Student: The target is a bacterial BrnT family toxin: MKIEFDSNKSEKNSQERGLPFDNVKAFDWQTAVIIPDVRFDYPEPRLTATGFIDERLYVICFTLIAQGISVISFRKANKREVKKYEQQKSFSR

The starting nanobody, numbered sequentially rather than by an antibody scheme, is: QLQLVESGGGLVQAGGSMRLSCAASRNVSNYLVGWHRQAPGKQRELVAKIFEGLSVYADSVKGRFTISRDNTKNTVYLQMNSLKVEDTAVYYCAATPLGSVRDYWGQGTQVTVSS

Tutor: Every structure and effect on binding here is a model's prediction, and none has been measured.

Student: The first step is F51→L, in the binder's CDR2. What happens?

Tutor: The starting design cannot be placed reliably on the target, so F51 has no contacts to describe. Leucine is predicted to strengthen binding greatly, and this variant becomes the reference, the design that later steps build on and are compared with. L51 nestles against target L47, F62 and L64. This hydrophobic patch probably accommodates leucine more easily than a rigid aromatic ring.

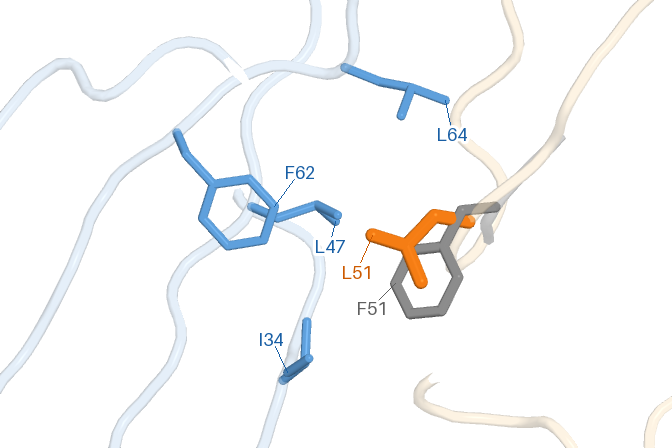
Binder F51→L beside target I34, L47, F62 and L64, with the old side chain gray, the new one orange and target residues blue. These views use one predicted model apiece and draw its polar contacts as dashes; only those that persist from model to model count as bonds in the text.

Student: What about L51→K at the same position?

Tutor: That replaces the leucine lying against target L47, F62 and L64. The variant is predicted to bind far more weakly, so L51 stays. No dependable binding arrangement emerges, plausibly because burying a charge among hydrophobic side chains is costly.

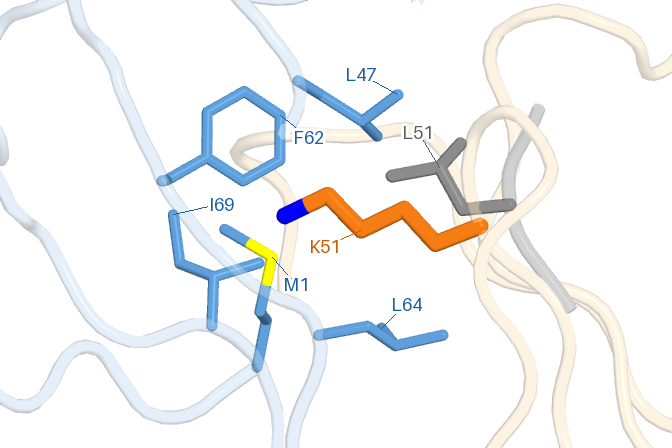
Binder L51→K, overlaid on the reference pose, near target L47, F62 and L64.

Student: How does K49→D/G99→R fare?

Tutor: In CDR2, K49 rests against target L64 and A66 and hydrogen bonds to the A66 backbone. In CDR3, G99 grazes target M1 and W29. The pair is predicted to weaken binding sharply and is dropped. The variant's placement is uncertain, and neither the charge reversal nor the bulky arginine can be singled out from this step.

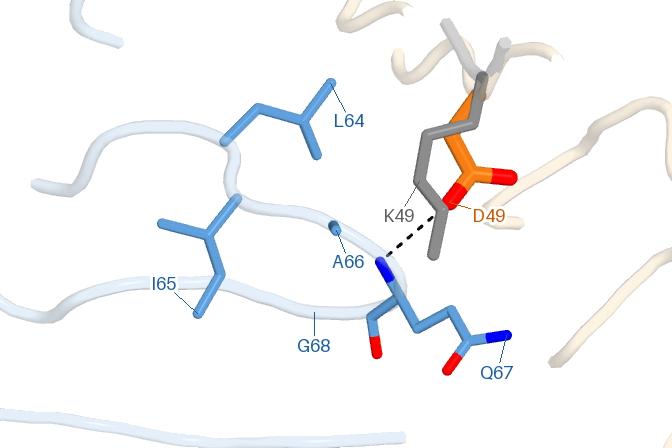
Binder K49→D beside the target stretch from L64 to G68.

Student: And P97→V, in CDR3?

Tutor: P97 makes only glancing contact with target Q30. Valine is predicted to weaken binding, so proline remains. V97 sits against target W29 and Q30, and contacts appear elsewhere, but the backbones of binder N30 and L98 lose their hydrogen bonds to target Q30. Proline may hold the loop in a useful shape that extra packing cannot make up for.

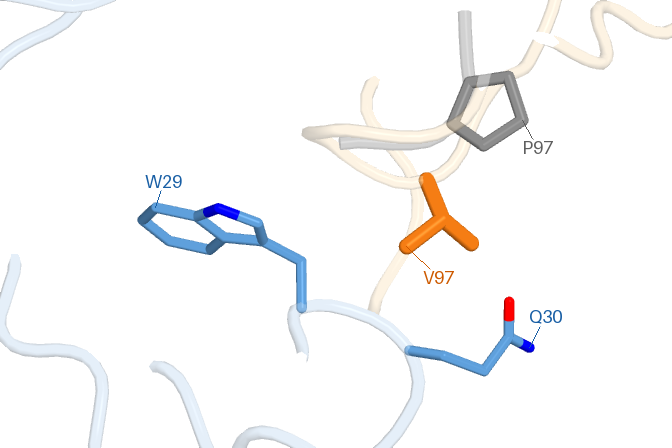
Binder P97→V with target W29 and Q30.

Student: What does G99→K do on its own?

Tutor: The glycine just brushes target M1 and W29. With lysine, the nanobody is predicted to bind much more weakly, and G99 is kept. The model cannot settle on a complex. A long side chain may not fit here, or the loop may need backbone angles that glycine adopts most easily.

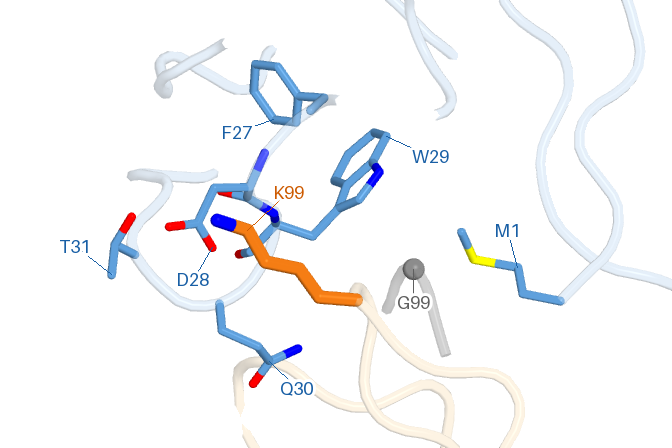
Binder G99→K, overlaid on the reference pose, near target M1, W29 and Q30.

Student: What about V56→I, in CDR2?

Tutor: V56 lies against target L64 and I65. Predicted binding is essentially unchanged, so the reference keeps valine. Isoleucine meets the same residues, while binder K49 loses its packing against target A66. The added methyl group seems to offer no net benefit.

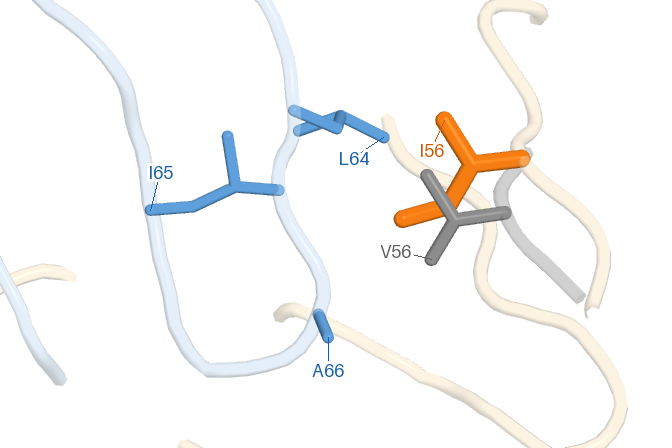
Binder V56→I beside target L64, I65 and A66.

Student: And I50→Q, in the same loop?

Tutor: I50 only skims target L64. Glutamine is predicted to weaken binding severely and is not kept. There is no trustworthy pose, and so light a contact does not explain the loss. The isoleucine may support the nanobody's own fold beneath CDR2, a job a polar side chain would do poorly.

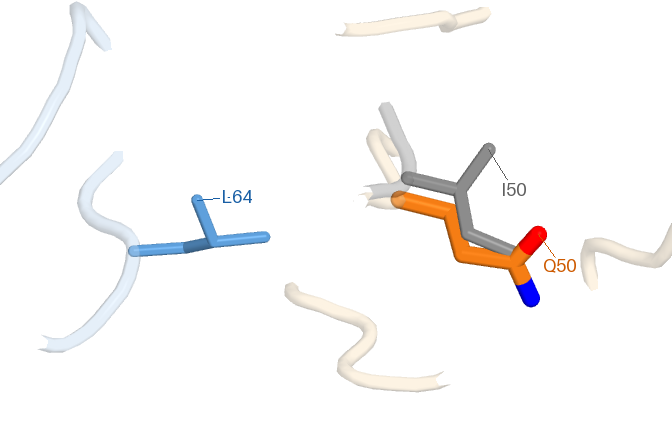
Binder I50→Q with target L64.

Student: What comes of G53→T?

Tutor: G53, also in CDR2, has no consistent contact with the target. The threonine variant is predicted to bind more tightly and becomes the reference. T53 lightly meets target P36 and L47. Its neighbours gain contacts too, binder E52 with target P36 and binder L54 with target T63, although binder K49 stops packing against target A66. Threonine may steady the loop so that the adjoining residues seat better.

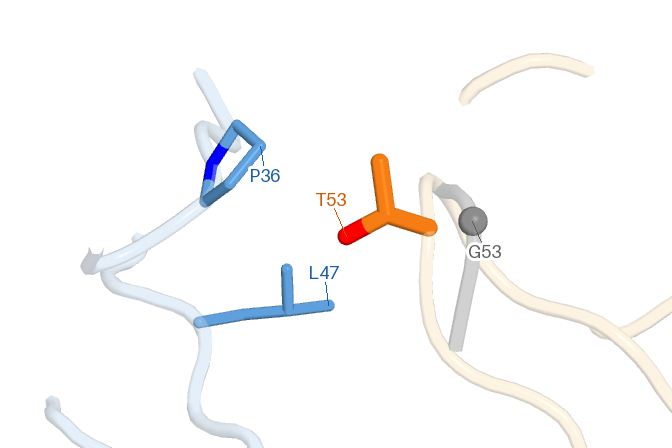
Binder G53→T near target P36 and L47.

Student: How about Y31→R/T53→A?

Tutor: Y31, in CDR1, grazes target Q30, and T53 has those light contacts with target P36 and L47. Together the substitutions are predicted to weaken binding greatly, so both are discarded. R31 finds no steady partner, and A53 brushes only P36. Binder E52 loses target P36, and the backbones of binder N30 and L98 lose their hydrogen bonds to target Q30. Either substitution could be responsible.

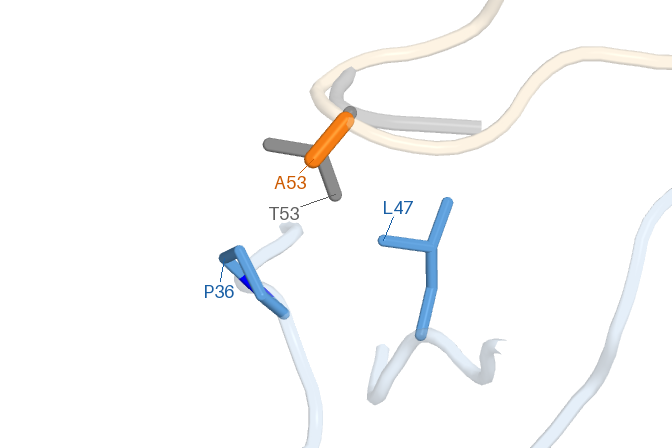
Binder T53→A near target P36 and L47.

Student: What happens with L54→G?

Tutor: This CDR2 leucine spreads across target P45, R46, L47, T63 and L64. The glycine variant is predicted to bind far more weakly, so L54 stays. Only faint contacts with target P45, L47 and L64 survive, and the backbone of binder N30 loses its hydrogen bond to target Q30. Removing the side chain probably strips away a hydrophobic anchor.

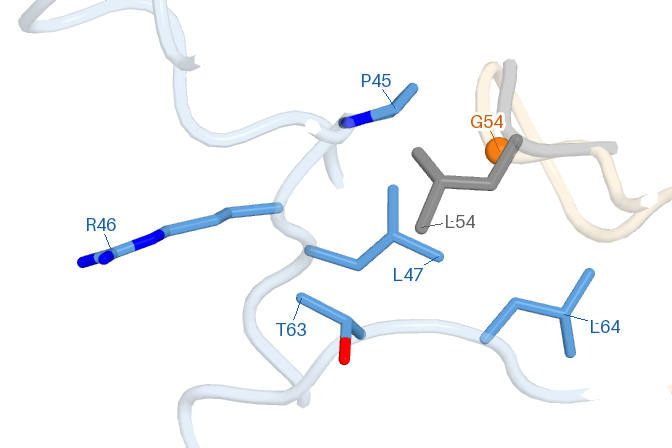
Binder L54→G among target P45, R46, L47, T63 and L64.

Student: And K49→I/V101→D?

Tutor: K49 hydrogen bonds to the backbone of target A66, while V101, in CDR3, scarcely reaches target M1. This pair is predicted to strengthen binding, and both enter the reference. I49 leans on target L64, and D101 hydrogen bonds to the backbone of target M1. Binder L32 gains target L64 and G68, and binder T96 gains M1, though binder N30 loses its hydrogen bonds to target W29 and Q30. Better hydrophobic cover of L64 and a polar hold on the target's N-terminus could both help, but their shares cannot be separated.

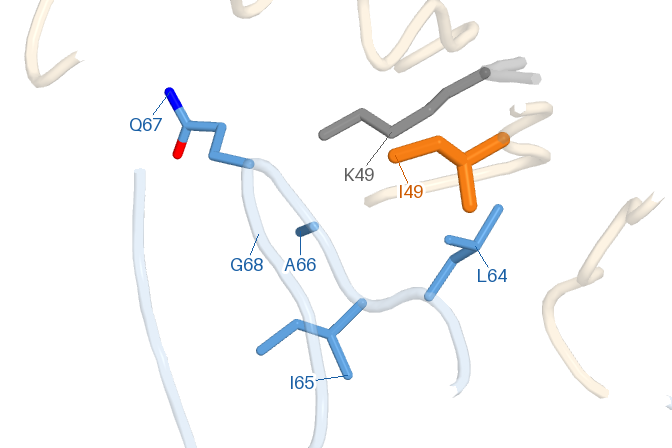
Binder K49→I beside the target stretch from L64 to G68.

Student: What does G99→M do?

Tutor: G99 still sits at the edge of target M1 and W29. Methionine is predicted to weaken binding greatly, and glycine stays. M99 rests on W29, and binder L32 and L98 gain target M1, so the contacts do not explain the result. Since both lysine and uncharged methionine fare badly, bulk or backbone shape is a likelier cause than charge alone.

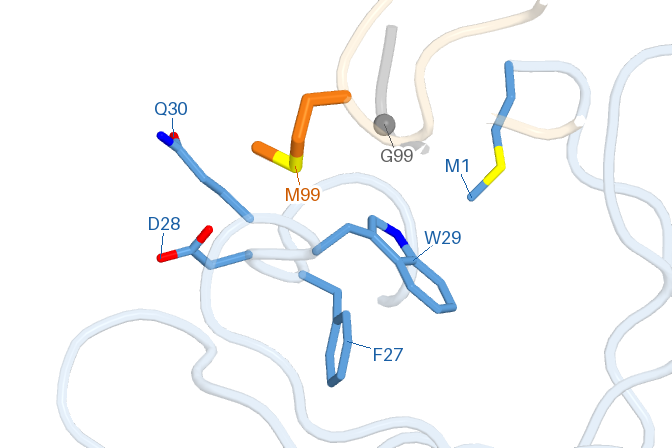
Binder G99→M near target M1, W29 and Q30.

Student: How does L32→N/S100→I turn out?

Tutor: L32, in CDR1, covers target L64 and G68. S100, in CDR3, shares a backbone-to-backbone hydrogen bond with target M1. The variant is predicted to bind much more weakly, leaving the reference as it is. I100 keeps the backbone bond, while N32 trades the leucine's packing for hydrogen bonds to the backbone of target I65 and G68. Those may not repay the cost of taking an amide out of water, but isoleucine could also be at fault.

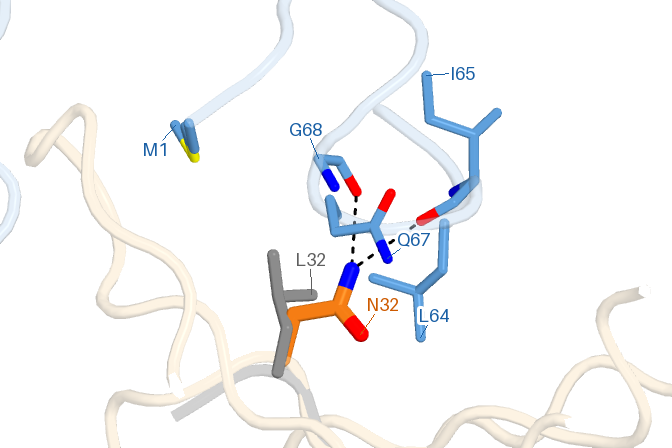
Binder L32→N near target L64, I65 and G68.

Student: What about L54→I/G99→A?

Tutor: In this reference, L54 contacts target P45, R46, L47 and L64, and G99 skims target M1 and W29. The pair is predicted to weaken binding and is set aside. I54 reaches target P36 but gives up R46 and L64, and binder L51 loses target L47. A99 grazes target W29 and Q30. The altered branching at 54, the lost glycine or both could be to blame.

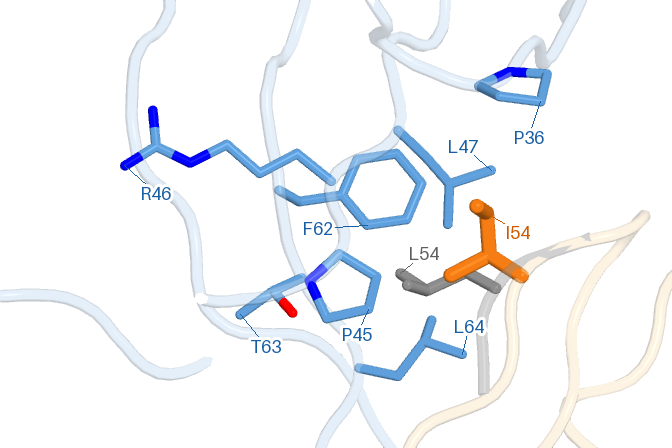
Binder L54→I among target P36, P45, R46, L47 and L64.

Student: And L32→I?

Tutor: L32 lies over target L64 and G68. The isoleucine variant is predicted to bind about as tightly, so the reference retains leucine. I32 keeps both partners. Elsewhere, binder I49, T96 and L98 gain contacts, while binder V56 loses target L64. Either branched hydrophobic side chain appears to serve here.

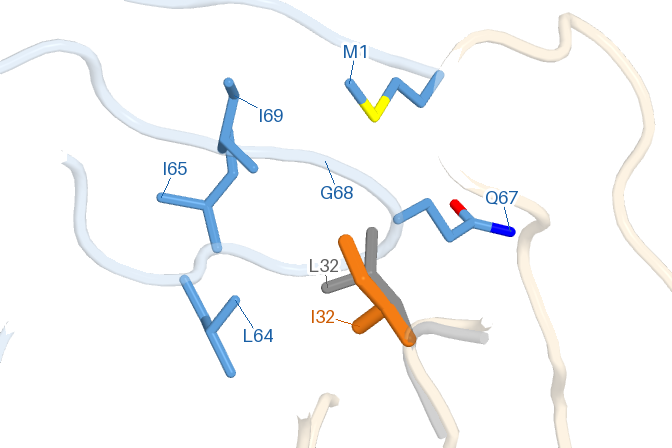
Binder L32→I near target M1, L64 and G68.

Student: What does V56→I do in the current reference?

Tutor: V56 now rests against target L64 alone. This time the substitution is predicted to weaken binding sharply, and valine stays. I56 contacts target M1 and L64, but the whole nanobody shifts: binder L32 and I49 lose L64, and binder T96 loses M1. The interface as it now stands apparently has less room for the extra methyl group. A substitution that is neutral in one background need not be neutral in another.

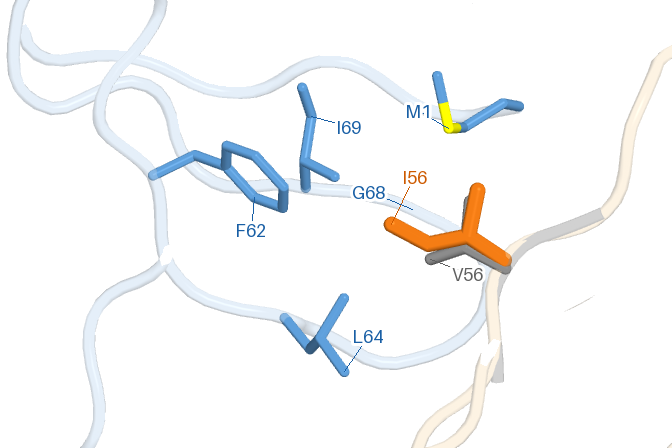
Binder V56→I, with the reference overlaid on the new pose, near target M1, F62 and L64.

Student: How about L32→I/S100→G?

Tutor: L32 meets target L64 and G68, and the backbone of S100 bonds to that of target M1. Predicted binding hardly changes, so neither substitution is adopted. I32 and G100 preserve those same contacts. A backbone hydrogen bond needs no particular side chain, which probably explains why serine is dispensable.

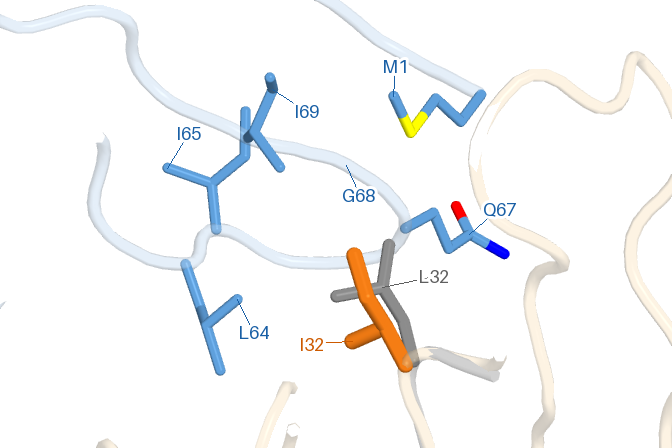
Binder L32→I, from the paired substitution, near target M1, L64 and G68.

Student: And L54→M?

Tutor: The leucine spans target P45, R46, L47 and L64. With methionine, the nanobody is predicted to bind far more weakly, so L54 remains. Like isoleucine, M54 contacts target P36, P45 and L47 while missing R46 and L64. Hydrophobicity alone seems insufficient, and leucine's shape may be what bridges this surface.

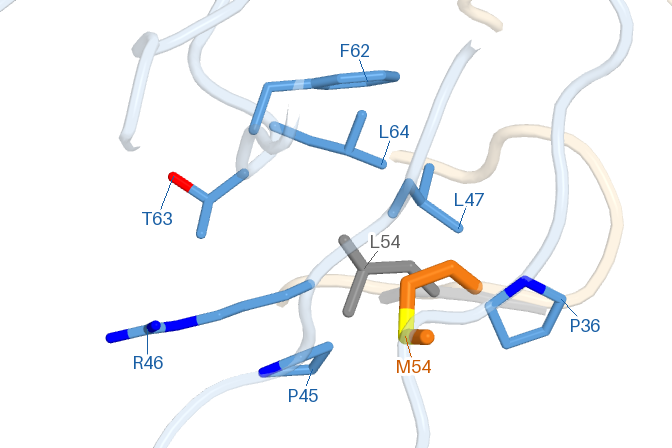
Binder L54→M among target P36, P45, R46, L47 and L64.

Student: Which design comes out best overall?

Tutor: The one carrying K49→I/F51→L/G53→T/V101→D. Its interface is modelled with confidence, and it is predicted to bind far more tightly than the start: QLQLVESGGGLVQAGGSMRLSCAASRNVSNYLVGWHRQAPGKQRELVAIILETLSVYADSVKGRFTISRDNTKNTVYLQMNSLKVEDTAVYYCAATPLGSDRDYWGQGTQVTVSS

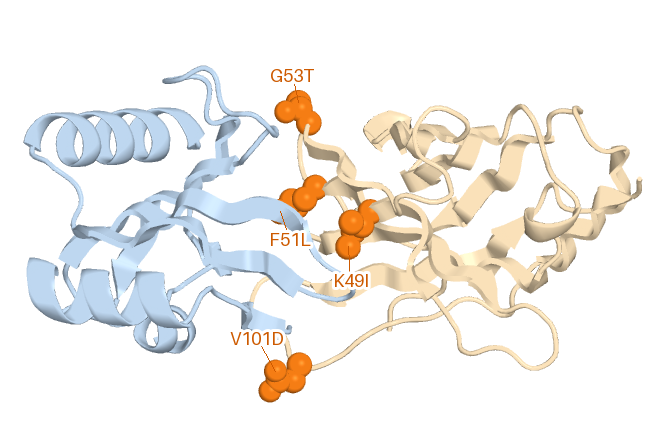
The whole final complex, with the target pale blue, the binder pale orange and side chains that differ from the start as orange spheres.

Student: So what does this target want from a binder?

Tutor: The predictions favor well-fitted aliphatic side chains around target L47, F62 and L64. Binder L51 and L54 are central, with I49, V56 and leucine or isoleucine at 32 also gathered around L64. Threonine is preferred to glycine at binder position 53, next to E52, which lies against target I34 and L47.

Around that core, they favor hydrogen bonds to the backbone of target M1, made by binder D101 and the backbone at position 100. Binder L98 rests on target W29 and binder D103 hydrogen bonds to target Q67, though neither position is varied here.

They disfavor phenylalanine or lysine at binder position 51, shrinking or reshaping L54, and enlarging V56 in the final interface. They also favor leaving binder I50, P97 and G99 alone. These residues make little contact with the target, yet may shape the loops that do.